The starting design was an antibody Fv modelled against a WYL domain-containing protein from an unclassified Geomicrobium. Its heavy-chain loops lay across the target's strands, while its light chain met an adjoining loop and a helix.

Target sequence: MLYALRQSLEKRRRVQIIYQAKSGKLTQRDVTVYRLNDVDVIVWCHMKGAVRTLKQTNILAVEDTRSSTS

Starting design: VH: EVQLQQSGPELVKPGASVKMSCKASGYTFAYSLMNWVKQSHGKSLEWIGRIDPDDDDTFYNQKFKGKATLTVDKSSRTAHMELRSLTSADSALYFCVRDVFRRDTETRYWGQGTTVTVSS VL: DILLTQSPAILSVSPGERVSFSCRASQSVYRNLHWYQQRTNGSPRLVIKYASTLESGIPSRFSGSGSGTDFTLSINSVESEDIADYYCQQDQKYPYTFGGGTKLEIK

The predicted pose of the binder on its target:
């Protein structure tokens, strides 16, 4: 998980995450990571066209979309 | 150029509270996070915490939990920090620091600082 | 907390000399290490971000290097306007922390 997020940050790779919102709802988000620390992940949300701060503990899965679609 | 304008110096008594403000002097449409930093004796820098103005989410340095409260007034785009139960150890220069995230870049703007002096 | 140790405490150099500032982290911060300049009575201003990226508007005589735990800020040819305190800062782990600073003097 953390390795994939750091690869997104370092290589500017677009990745797909499964995120659990505060409501408990699972969402799939297409993001590029701007900043990563042990609590926060600051991302560009491609579908929304906006930057968001996400909680690392609420990211349930990470997959590189380029690897999965090539 | 975007500059952060902080409220003026405060001279306060021990035990009192102070609330300071930080407002952008220009406009930016980019997402940002607001951080606060304490500078003691002109050298020691300590991060107090950050607030996300979009949802008011905060994260505090444990050292400042119970001392500092961070808020944002979205309508005026003004961030505030309240310090409570002031002692002489709270006398310092306090900065707001805005992390601005654009599509392809990130930058940081510092306010001019607010001096807090706690006198007996 | 991640401790950032800056050395030396004071650098005293002649104009035109090359200087280097050291910052060492108590654990890896990867490249999440930034450098600030603070002139007397001024606010800190970002000089180098993410170990080696020059901030817009900062003279090209400034450069940064390192990753992990050992980081260096360099000024290729010091000018009088560079008299200031210099701080490193990490944002890899909460709480964010700063080094104790290095004072640059020109003589």
């Amino acid at each position: 998980m953390l390795y994939a997020l750091r690869q997104s940050l370092e290589k500017r790779r677009r990745v797909q995450i499964i995120y659990q919102a505060k409501s408990g709802k699972l969402t799939q988000r297409d993001v590029t990571v701007y900043r990563l620390n042990d609590v926060d992940v600051i991302v560009w949300c491609h579908m929304k066209g906006a930057v968001r701060t996400l909680k690392q503990t609420n990211i349930l899965a990470v997959e590189d979309t380029r690897s999965s679609t090539s | 150029e975007v500059q952060l304008q902080q409220s003026g110096p405060e001279l306060v008594k021990p035990g009192a509270s102070v609330k300071m403000s930080c407002k952008a002097s220009g406009y930016t449409f980019a997402y940002s996070l607001m951080n606060w930093v304490k500078q003691s004796h002109g050298k020691s820098l300590e991060w107090i915490g950050r607030i996300d103005p979009d949802d008011d989410d905060t994260f505090y340095n444990q050292k400042f939990k119970g001392k500092a409260t961070l808020t944002v007034d979205k309508s005026s785009r003004t961030a505030h920090m309240e310090l409570r139960s002031l002692t002489s150890a709270d006398s310092a220069l306090y900065f707001c620091v805005r992390d601005v995230f654009r599509r392809d870049t990130e930058t940081r703007y510092w306010g001019q600082g607010t001096t807090v002096t706690v006198s007996s | 907390d991640i401790l950032l140790t800056q050395s030396p405490a004071i650098l005293s150099v002649s104009p035109g000399e090359r200087v280097s500032f050291s910052c060492r982290a108590s654990q890896s911060v990867y490249r999440n290490l930034h450098w600030y300049q603070q002139r007397t009575n001024g606010s800190p201003r970002l000089v180098i971000k993410y170990a080696s990226t020059l901030e817009s508007g900062i003279p090209s005589r400034f450069s940064g290097s390192g990753s992990g735990t050992d980081f260096t800020l360099s000024i290729n040819s010091v000018e009088s306007e560079d008299i200031a305190d210099y701080y490193c800062q990490q944002d890899q782990k909460y709480p964010y922390t700063f080094g104790g600073g290095t004072k640059l003097e020109i003589k």

All structures and effects on binding described here were computed, so they are plausible estimates and not measurements. Binder residues carry H: or L: for the heavy or light chain and are numbered sequentially along each; target residues have no prefix.

H:Tyr31, H:Leu33 and H:Phe101 together covered the strand surface around Ile42, Val51 and Thr53. Salt bridges joined H:Arg50 to Asp40 and H:Asp57 to Lys55, while H:Asp99, H:Glu106 and L:Asp91 gathered around Arg35. CDR-L3 ran along Asn37, Asp38 and Val39. This design was the first reference, meaning the best design so far, from which each mutant was made and against which it was judged.

The first mutant combined H:aspartate 99 to glycine with H:arginine 108 to lysine, both in CDR-H3. The aspartate had paired with Arg35, and the arginine had held a like charge near it. Placed in the reference, the substitutions left predicted binding about where it was and were not kept. Glycine lost the salt bridge, lysine preserved the charge opposition, and H:Asp104 gained a bridge to Arg12, which may have compensated.

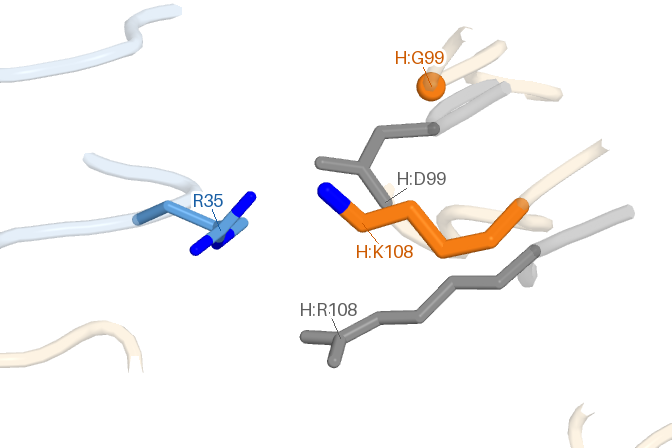
H:arginine 108 to lysine and H:aspartate 99 to glycine beside Arg35, with old side chains gray, new ones orange and target residues blue. Throughout, dashed lines are the polar contacts of just the one model drawn; a bond that most other predictions lack is treated as absent in the text.

The binder was next changed in CDR-H1 by H:phenylalanine 29 to serine and H:leucine 33 to tryptophan. The phenylalanine had made no lasting target contact, and the leucine had rested on Ile42. What followed was a predicted enhancement of binding, and this mutant became the reference. H:Ser29 stayed out of the interface, but H:Trp33 spread over Asp40, Ile42 and Thr53 and hydrogen-bonded to Thr53. A broad indole plausibly suited this strand surface, although the two substitutions were not separated here.

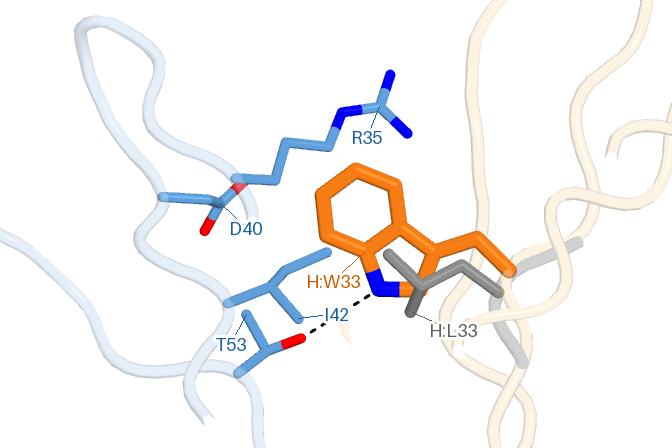
H:leucine 33 to tryptophan, with Arg35, Asp40, Ile42 and Thr53.

Consider next H:threonine 107 to serine, at a CDR-H3 position that had not engaged the target. It made no appreciable difference to computed binding and was set aside. Serine made no contact either, so the missing methyl group probably mattered little.

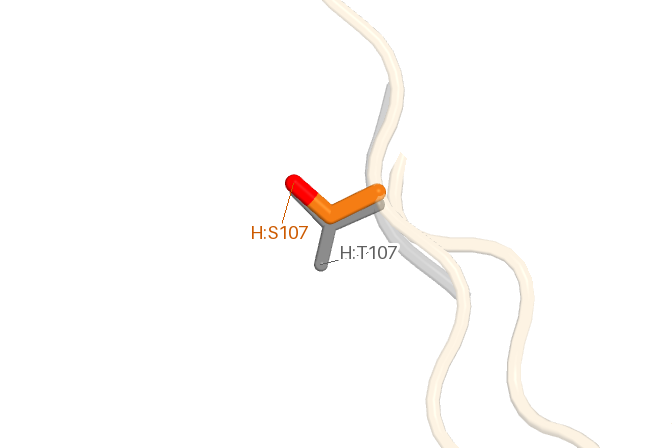
H:threonine 107 to serine, with no target residue near enough to show.

L:tyrosine 96 to threonine replaced a CDR-L3 residue that had hydrogen-bonded to Arg35 and Asn37. In the reference, it left expected binding essentially unmoved and was not adopted. The shorter threonine reached neither partner. Those bonds may have been worth little more than the bonds to water that could replace them.

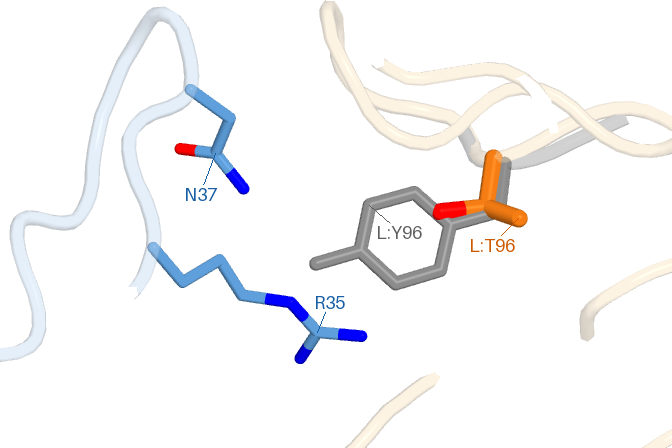
L:tyrosine 96 to threonine, with Arg35 and Asn37.

CDR-H2 was then altered by H:arginine 50 to tyrosine. The arginine had formed a salt bridge with Asp40 while lying near the positive Lys55. Severe impairment of predicted binding followed, and the reference stood. Tyrosine hydrogen-bonded to Asp40, and L:Tyr94 lost its backbone hydrogen bond with Asp38. A neutral donor apparently could not replace the charge pair, even with the repulsion from Lys55 removed.

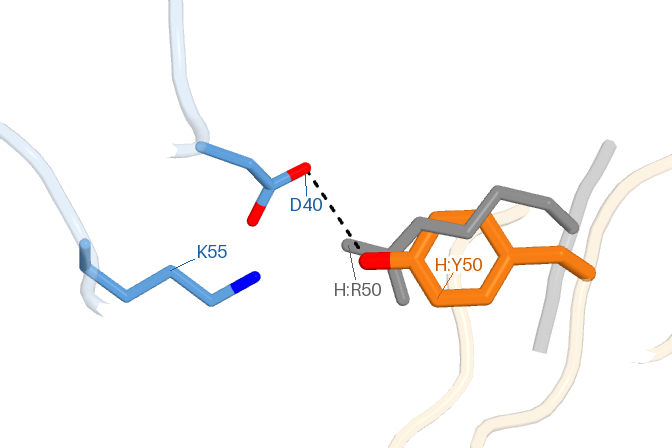
H:arginine 50 to tyrosine, with Asp40 and Lys55.

Take now H:arginine 108 to phenylalanine, where the old side chain had stood close to Arg35. It helped modelled binding and was carried forward. Phenylalanine only grazed Arg35, while H:Arg103 settled against Tyr34. Relief of charge repulsion seemed the likeliest cause, consistent with the lack of gain in the earlier mutant that carried a positive lysine here.

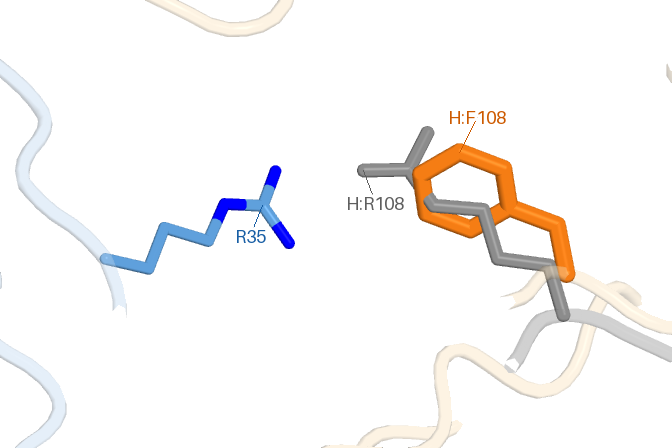
H:arginine 108 to phenylalanine beside Arg35.

H:arginine 102 to glutamine affected a CDR-H3 residue that had merely brushed Tyr34. Introduced into the reference, it left predicted binding much as before and was dropped. Glutamine found no stable partner, though L:Tyr50 now leaned on Arg35. The position was probably too peripheral for its charge to matter.

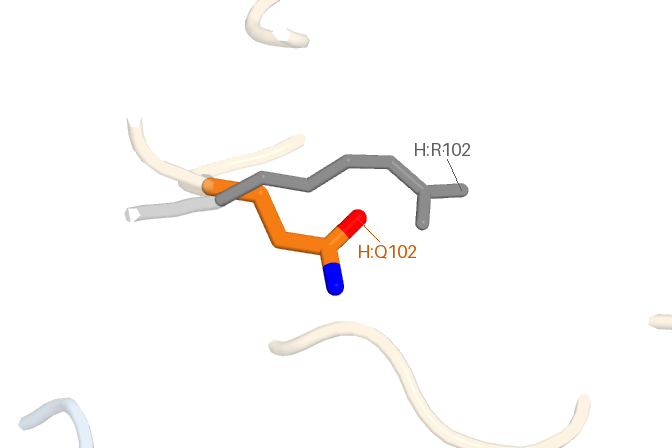
H:arginine 102 to glutamine, with no target residue close enough to draw.

The next mutant carried H:tyrosine 31 to phenylalanine and L:tyrosine 30 to glutamate, in the first CDR of each chain. H:Tyr31 had lain against Val51 and hydrogen-bonded to Thr53, and L:Tyr30 had rested on Arg6. The result was a large loss of computed binding, and both were rejected. H:Phe31 lost its hold on the target, while L:Glu30 formed a salt bridge with Arg6 and L:Gln92 lost its hydrogen bond to that residue. The H:Tyr31 hydroxyl may have anchored its ring, but either substitution could have done the damage.

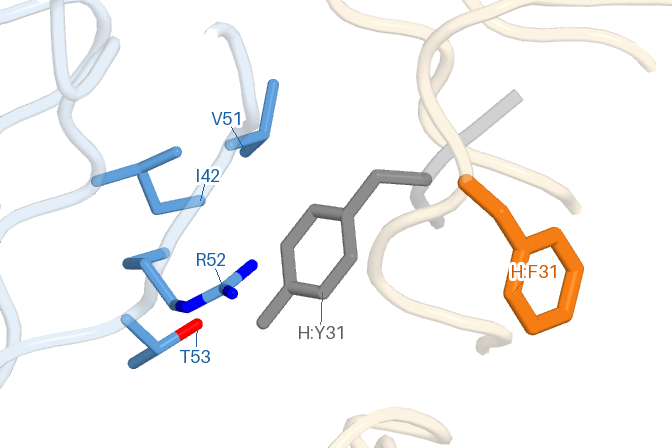
H:tyrosine 31 to phenylalanine, with Ile42, Val51, Arg52 and Thr53.

Consider L:asparagine 32 to glycine together with L:lysine 93 to arginine. The asparagine, in CDR-L1, had hydrogen-bonded to the Leu36 backbone, and the lysine, in CDR-L3, had touched Asp38. The pair did not noticeably change predicted binding and was not retained. Glycine gave up the hydrogen bond, whereas arginine kept the contact with Asp38 and added a salt bridge. Loss and gain may have cancelled, or both may have been small.

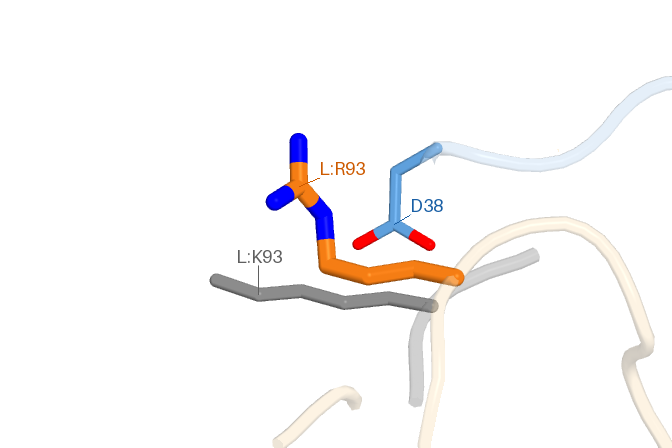
L:lysine 93 to arginine beside Asp38.

H:tryptophan 33 to leucine and H:arginine 50 to asparagine removed the ring covering Asp40, Ile42 and Thr53 along with the charge paired to Asp40. Together they shifted modelled binding sharply for the worse and were discarded. Leucine made only glancing contacts, asparagine made no steady ones, and H:Tyr31 lost its bond to Thr53. Weaker packing and the missing salt bridge probably both contributed, in unknown shares.

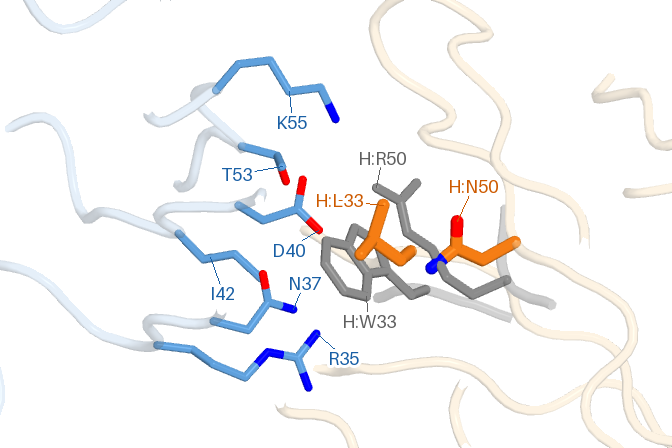
H:tryptophan 33 to leucine and H:arginine 50 to asparagine, with target residues including Asp40, Ile42, Thr53 and Lys55.

The binder was then changed by H:tryptophan 33 to serine alone, at the same site over Asp40, Ile42 and Thr53. Predicted binding was greatly impaired, so tryptophan stayed. Serine scarcely reached Thr53, and nearby H:Tyr31 lost both Val51 and Thr53. This mutant isolated position 33 and suggested that the large ring both covered the surface and helped seat the rest of CDR-H1.

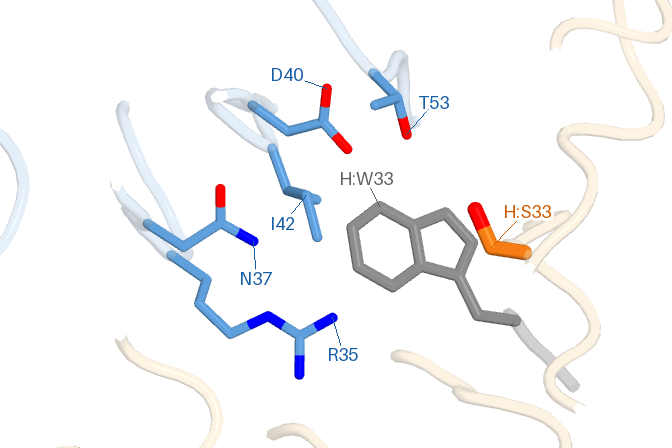
H:tryptophan 33 to serine, with Arg35, Asn37, Asp40, Ile42 and Thr53.

Turn now to L:tyrosine 94 to tryptophan. This CDR-L3 tyrosine had fitted against Asn37 and Val39, hydrogen-bonded to Asn37 and Asp40, and made a backbone hydrogen bond with Asp38. The substitution badly hurt expected binding and was rejected. Tryptophan retained only the Val39 contact. Bulkier and lacking the hydroxyl, it apparently could not match the polar groups along this loop.

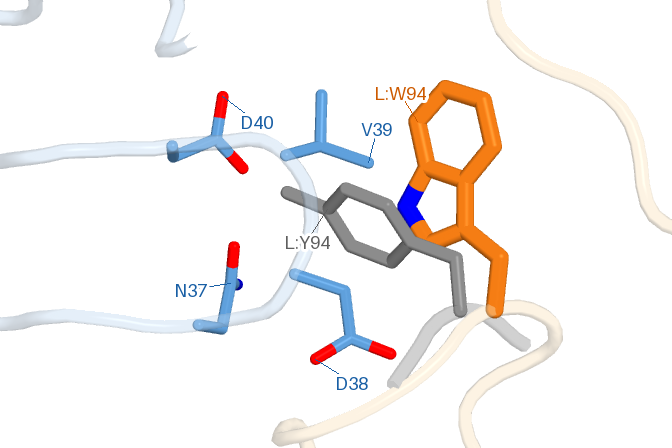
L:tyrosine 94 to tryptophan, with Asn37, Asp38, Val39 and Asp40.

L:tyrosine 94 to arginine replaced the same partner of Asn37 through Asp40. Placed in the reference, it shifted computed binding very unfavorably and was not kept. Arginine preserved the Asp38 backbone bond and the Val39 contact and formed a salt bridge with Asp40, but it lost Asn37, and CDR-H1 lost contacts with Val51 and Thr53. Both replacements pointed to a need for tyrosine's particular shape and hydroxyl, which a complementary charge did not meet.

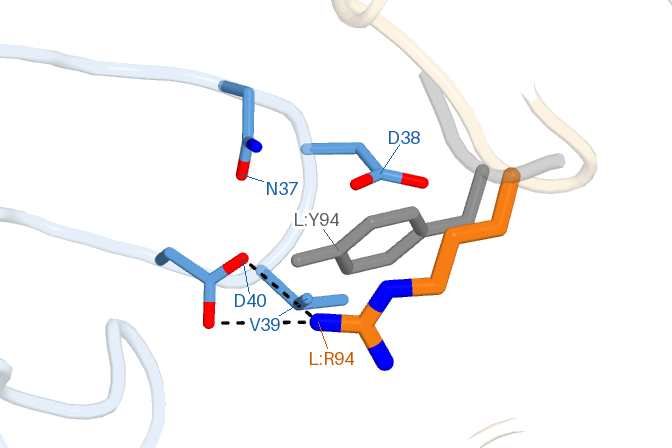
L:tyrosine 94 to arginine, with Asn37, Asp38, Val39 and Asp40.

CDR-H3 was next changed by H:aspartate 99 to histidine, removing one of the acids paired with Arg35. Enhancement of predicted binding followed, and the mutant became the reference. Histidine had no persistent target contact, and Arg35 also lost its bridge to L:Asp91 and its contact with H:Phe101. Meanwhile H:Arg103 came against Trp44, L:Tyr50 met Arg35, and L:Gln92 exchanged a hydrogen bond to Arg6 for one to Asp38. These scattered changes did not clearly explain the gain, although the glycine mutant had also suggested that the aspartate was dispensable.

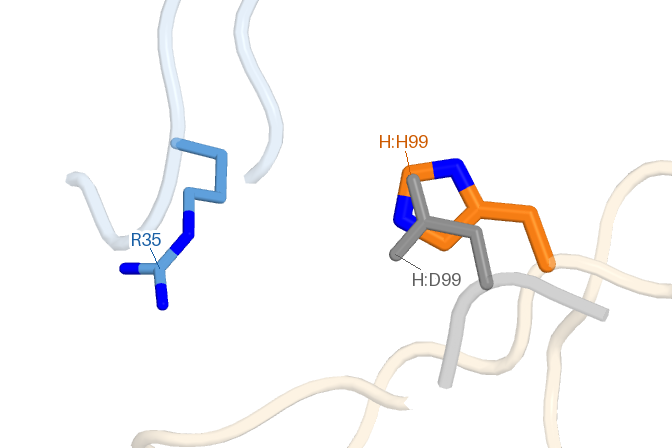
H:aspartate 99 to histidine beside Arg35.

Consider H:tryptophan 33 to valine combined with L:glutamine 92 to isoleucine. The tryptophan had covered Asp40, Ile42 and Thr53, and the CDR-L3 glutamine had bonded to Asp38 through both backbone and side chain. The pair hurt modelled binding severely and was discarded. Valine hardly met Thr53, and isoleucine kept only the backbone bond. Given the serine result, loss of the ring was the likelier cause, though isoleucine may have added to it.

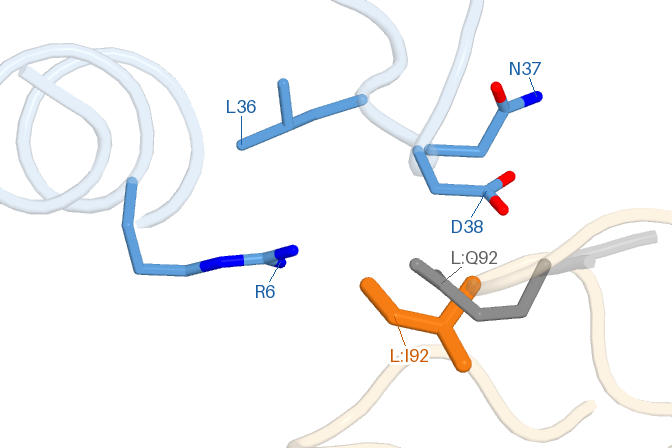
L:glutamine 92 to isoleucine, with Arg6, Leu36, Asn37 and Asp38.

H:tryptophan 33 to tyrosine exchanged the ring over Asp40, Ile42 and Thr53 for a smaller one. In the reference, it shifted predicted binding unfavorably and was not adopted. Tyrosine touched and hydrogen-bonded to Asp40 but gave up Ile42 and Thr53. H:Arg50 lost its salt bridge and H:Tyr31 its contacts, although H:Asp52 and H:Asp55 gained bridges to Lys55. An aromatic ring alone seemed insufficient without the breadth of the indole.

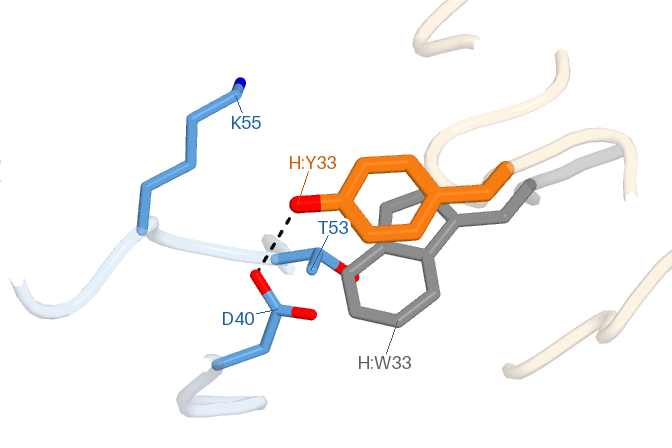
H:tryptophan 33 to tyrosine, with the old binder laid onto the new pose beside Asp40, Thr53 and Lys55.

Another mutant carried H:phenylalanine 59 to isoleucine and L:glutamine 92 to asparagine. The CDR-H2 phenylalanine had rested on Val39, and the glutamine had bonded to Asp38. There was no net effect on computed binding, and the reference was retained. Isoleucine only skimmed Val39 and Lys55, and asparagine kept just the backbone bond. L:Tyr94 regained contacts with Asn37 and Asp38, perhaps offsetting these losses.

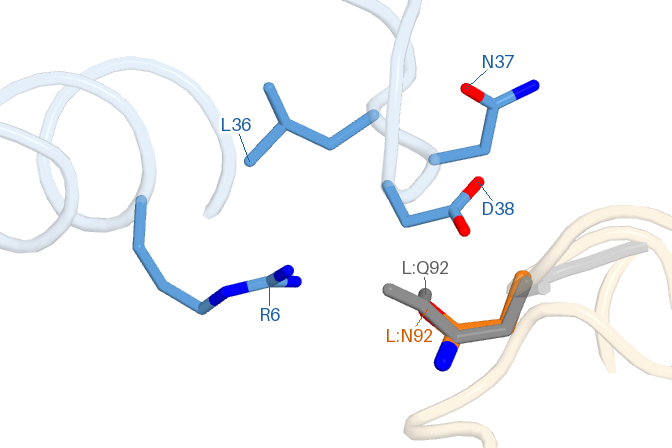
L:glutamine 92 to asparagine, with Arg6, Leu36, Asn37 and Asp38.

Take H:arginine 103 to tyrosine, in CDR-H3. The arginine had lain against Tyr34 and Trp44 and hydrogen-bonded to Tyr34. The substitution hurt predicted binding and was rejected. Tyrosine kept only the packing against Tyr34, and new contacts elsewhere with Arg35 and Arg6 apparently did not compensate. Arginine's long reach and flat, positive tip probably suited the two aromatic rings better.

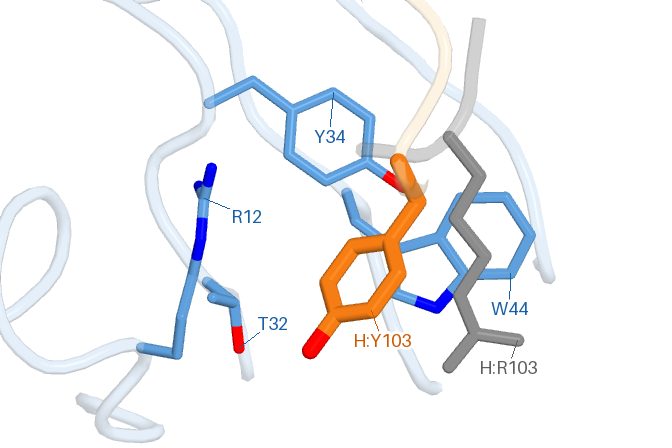
H:arginine 103 to tyrosine, with Arg12, Thr32, Tyr34 and Trp44.

The best design overall therefore carried four substitutions: H:phenylalanine 29 to serine, H:leucine 33 to tryptophan, H:aspartate 99 to histidine and H:arginine 108 to phenylalanine. It was predicted to bind far better than the starting design, and its interface was modelled with confidence.

Final design: VH: EVQLQQSGPELVKPGASVKMSCKASGYTSAYSWMNWVKQSHGKSLEWIGRIDPDDDDTFYNQKFKGKATLTVDKSSRTAHMELRSLTSADSALYFCVRHVFRRDTETFYWGQGTTVTVSS VL: DILLTQSPAILSVSPGERVSFSCRASQSVYRNLHWYQQRTNGSPRLVIKYASTLESGIPSRFSGSGSGTDFTLSINSVESEDIADYYCQQDQKYPYTFGGGTKLEIK

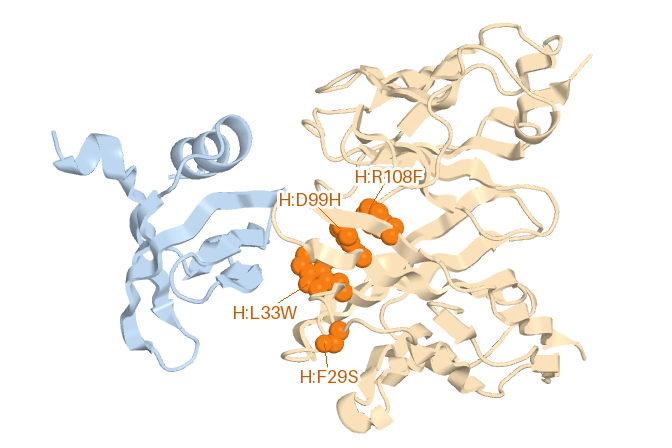
The whole final complex, with the target pale blue, the binder pale orange and side chains that differ from the start as orange spheres.

Against this target, the predictions favored three residues converging on Asp40: a tryptophan at H:33 that also covered Ile42 and Thr53, an arginine at H:50 that supplied the opposite charge, and a tyrosine at L:94 that offered a hydrogen bond while lying against Val39. They also preferred arginine at H:103, against Tyr34 and Trp44, and supported keeping the tyrosines at H:31 and L:30, although these were tested only together. Around Arg35, they favored uncharged phenylalanine over arginine at H:108 and histidine over aspartate at H:99. The substitutions tried at H:59, H:102, H:107, L:32, L:93 and L:96 were tolerated without benefit.

The predictions argued against shrinking H:Trp33, neutralizing H:Arg50, or exchanging L:Tyr94 for more bulk or charge. They also gave little reason to pursue salt bridges for their own sake, since several mutants gained one with no improvement in modelled binding, while one improved despite losing them.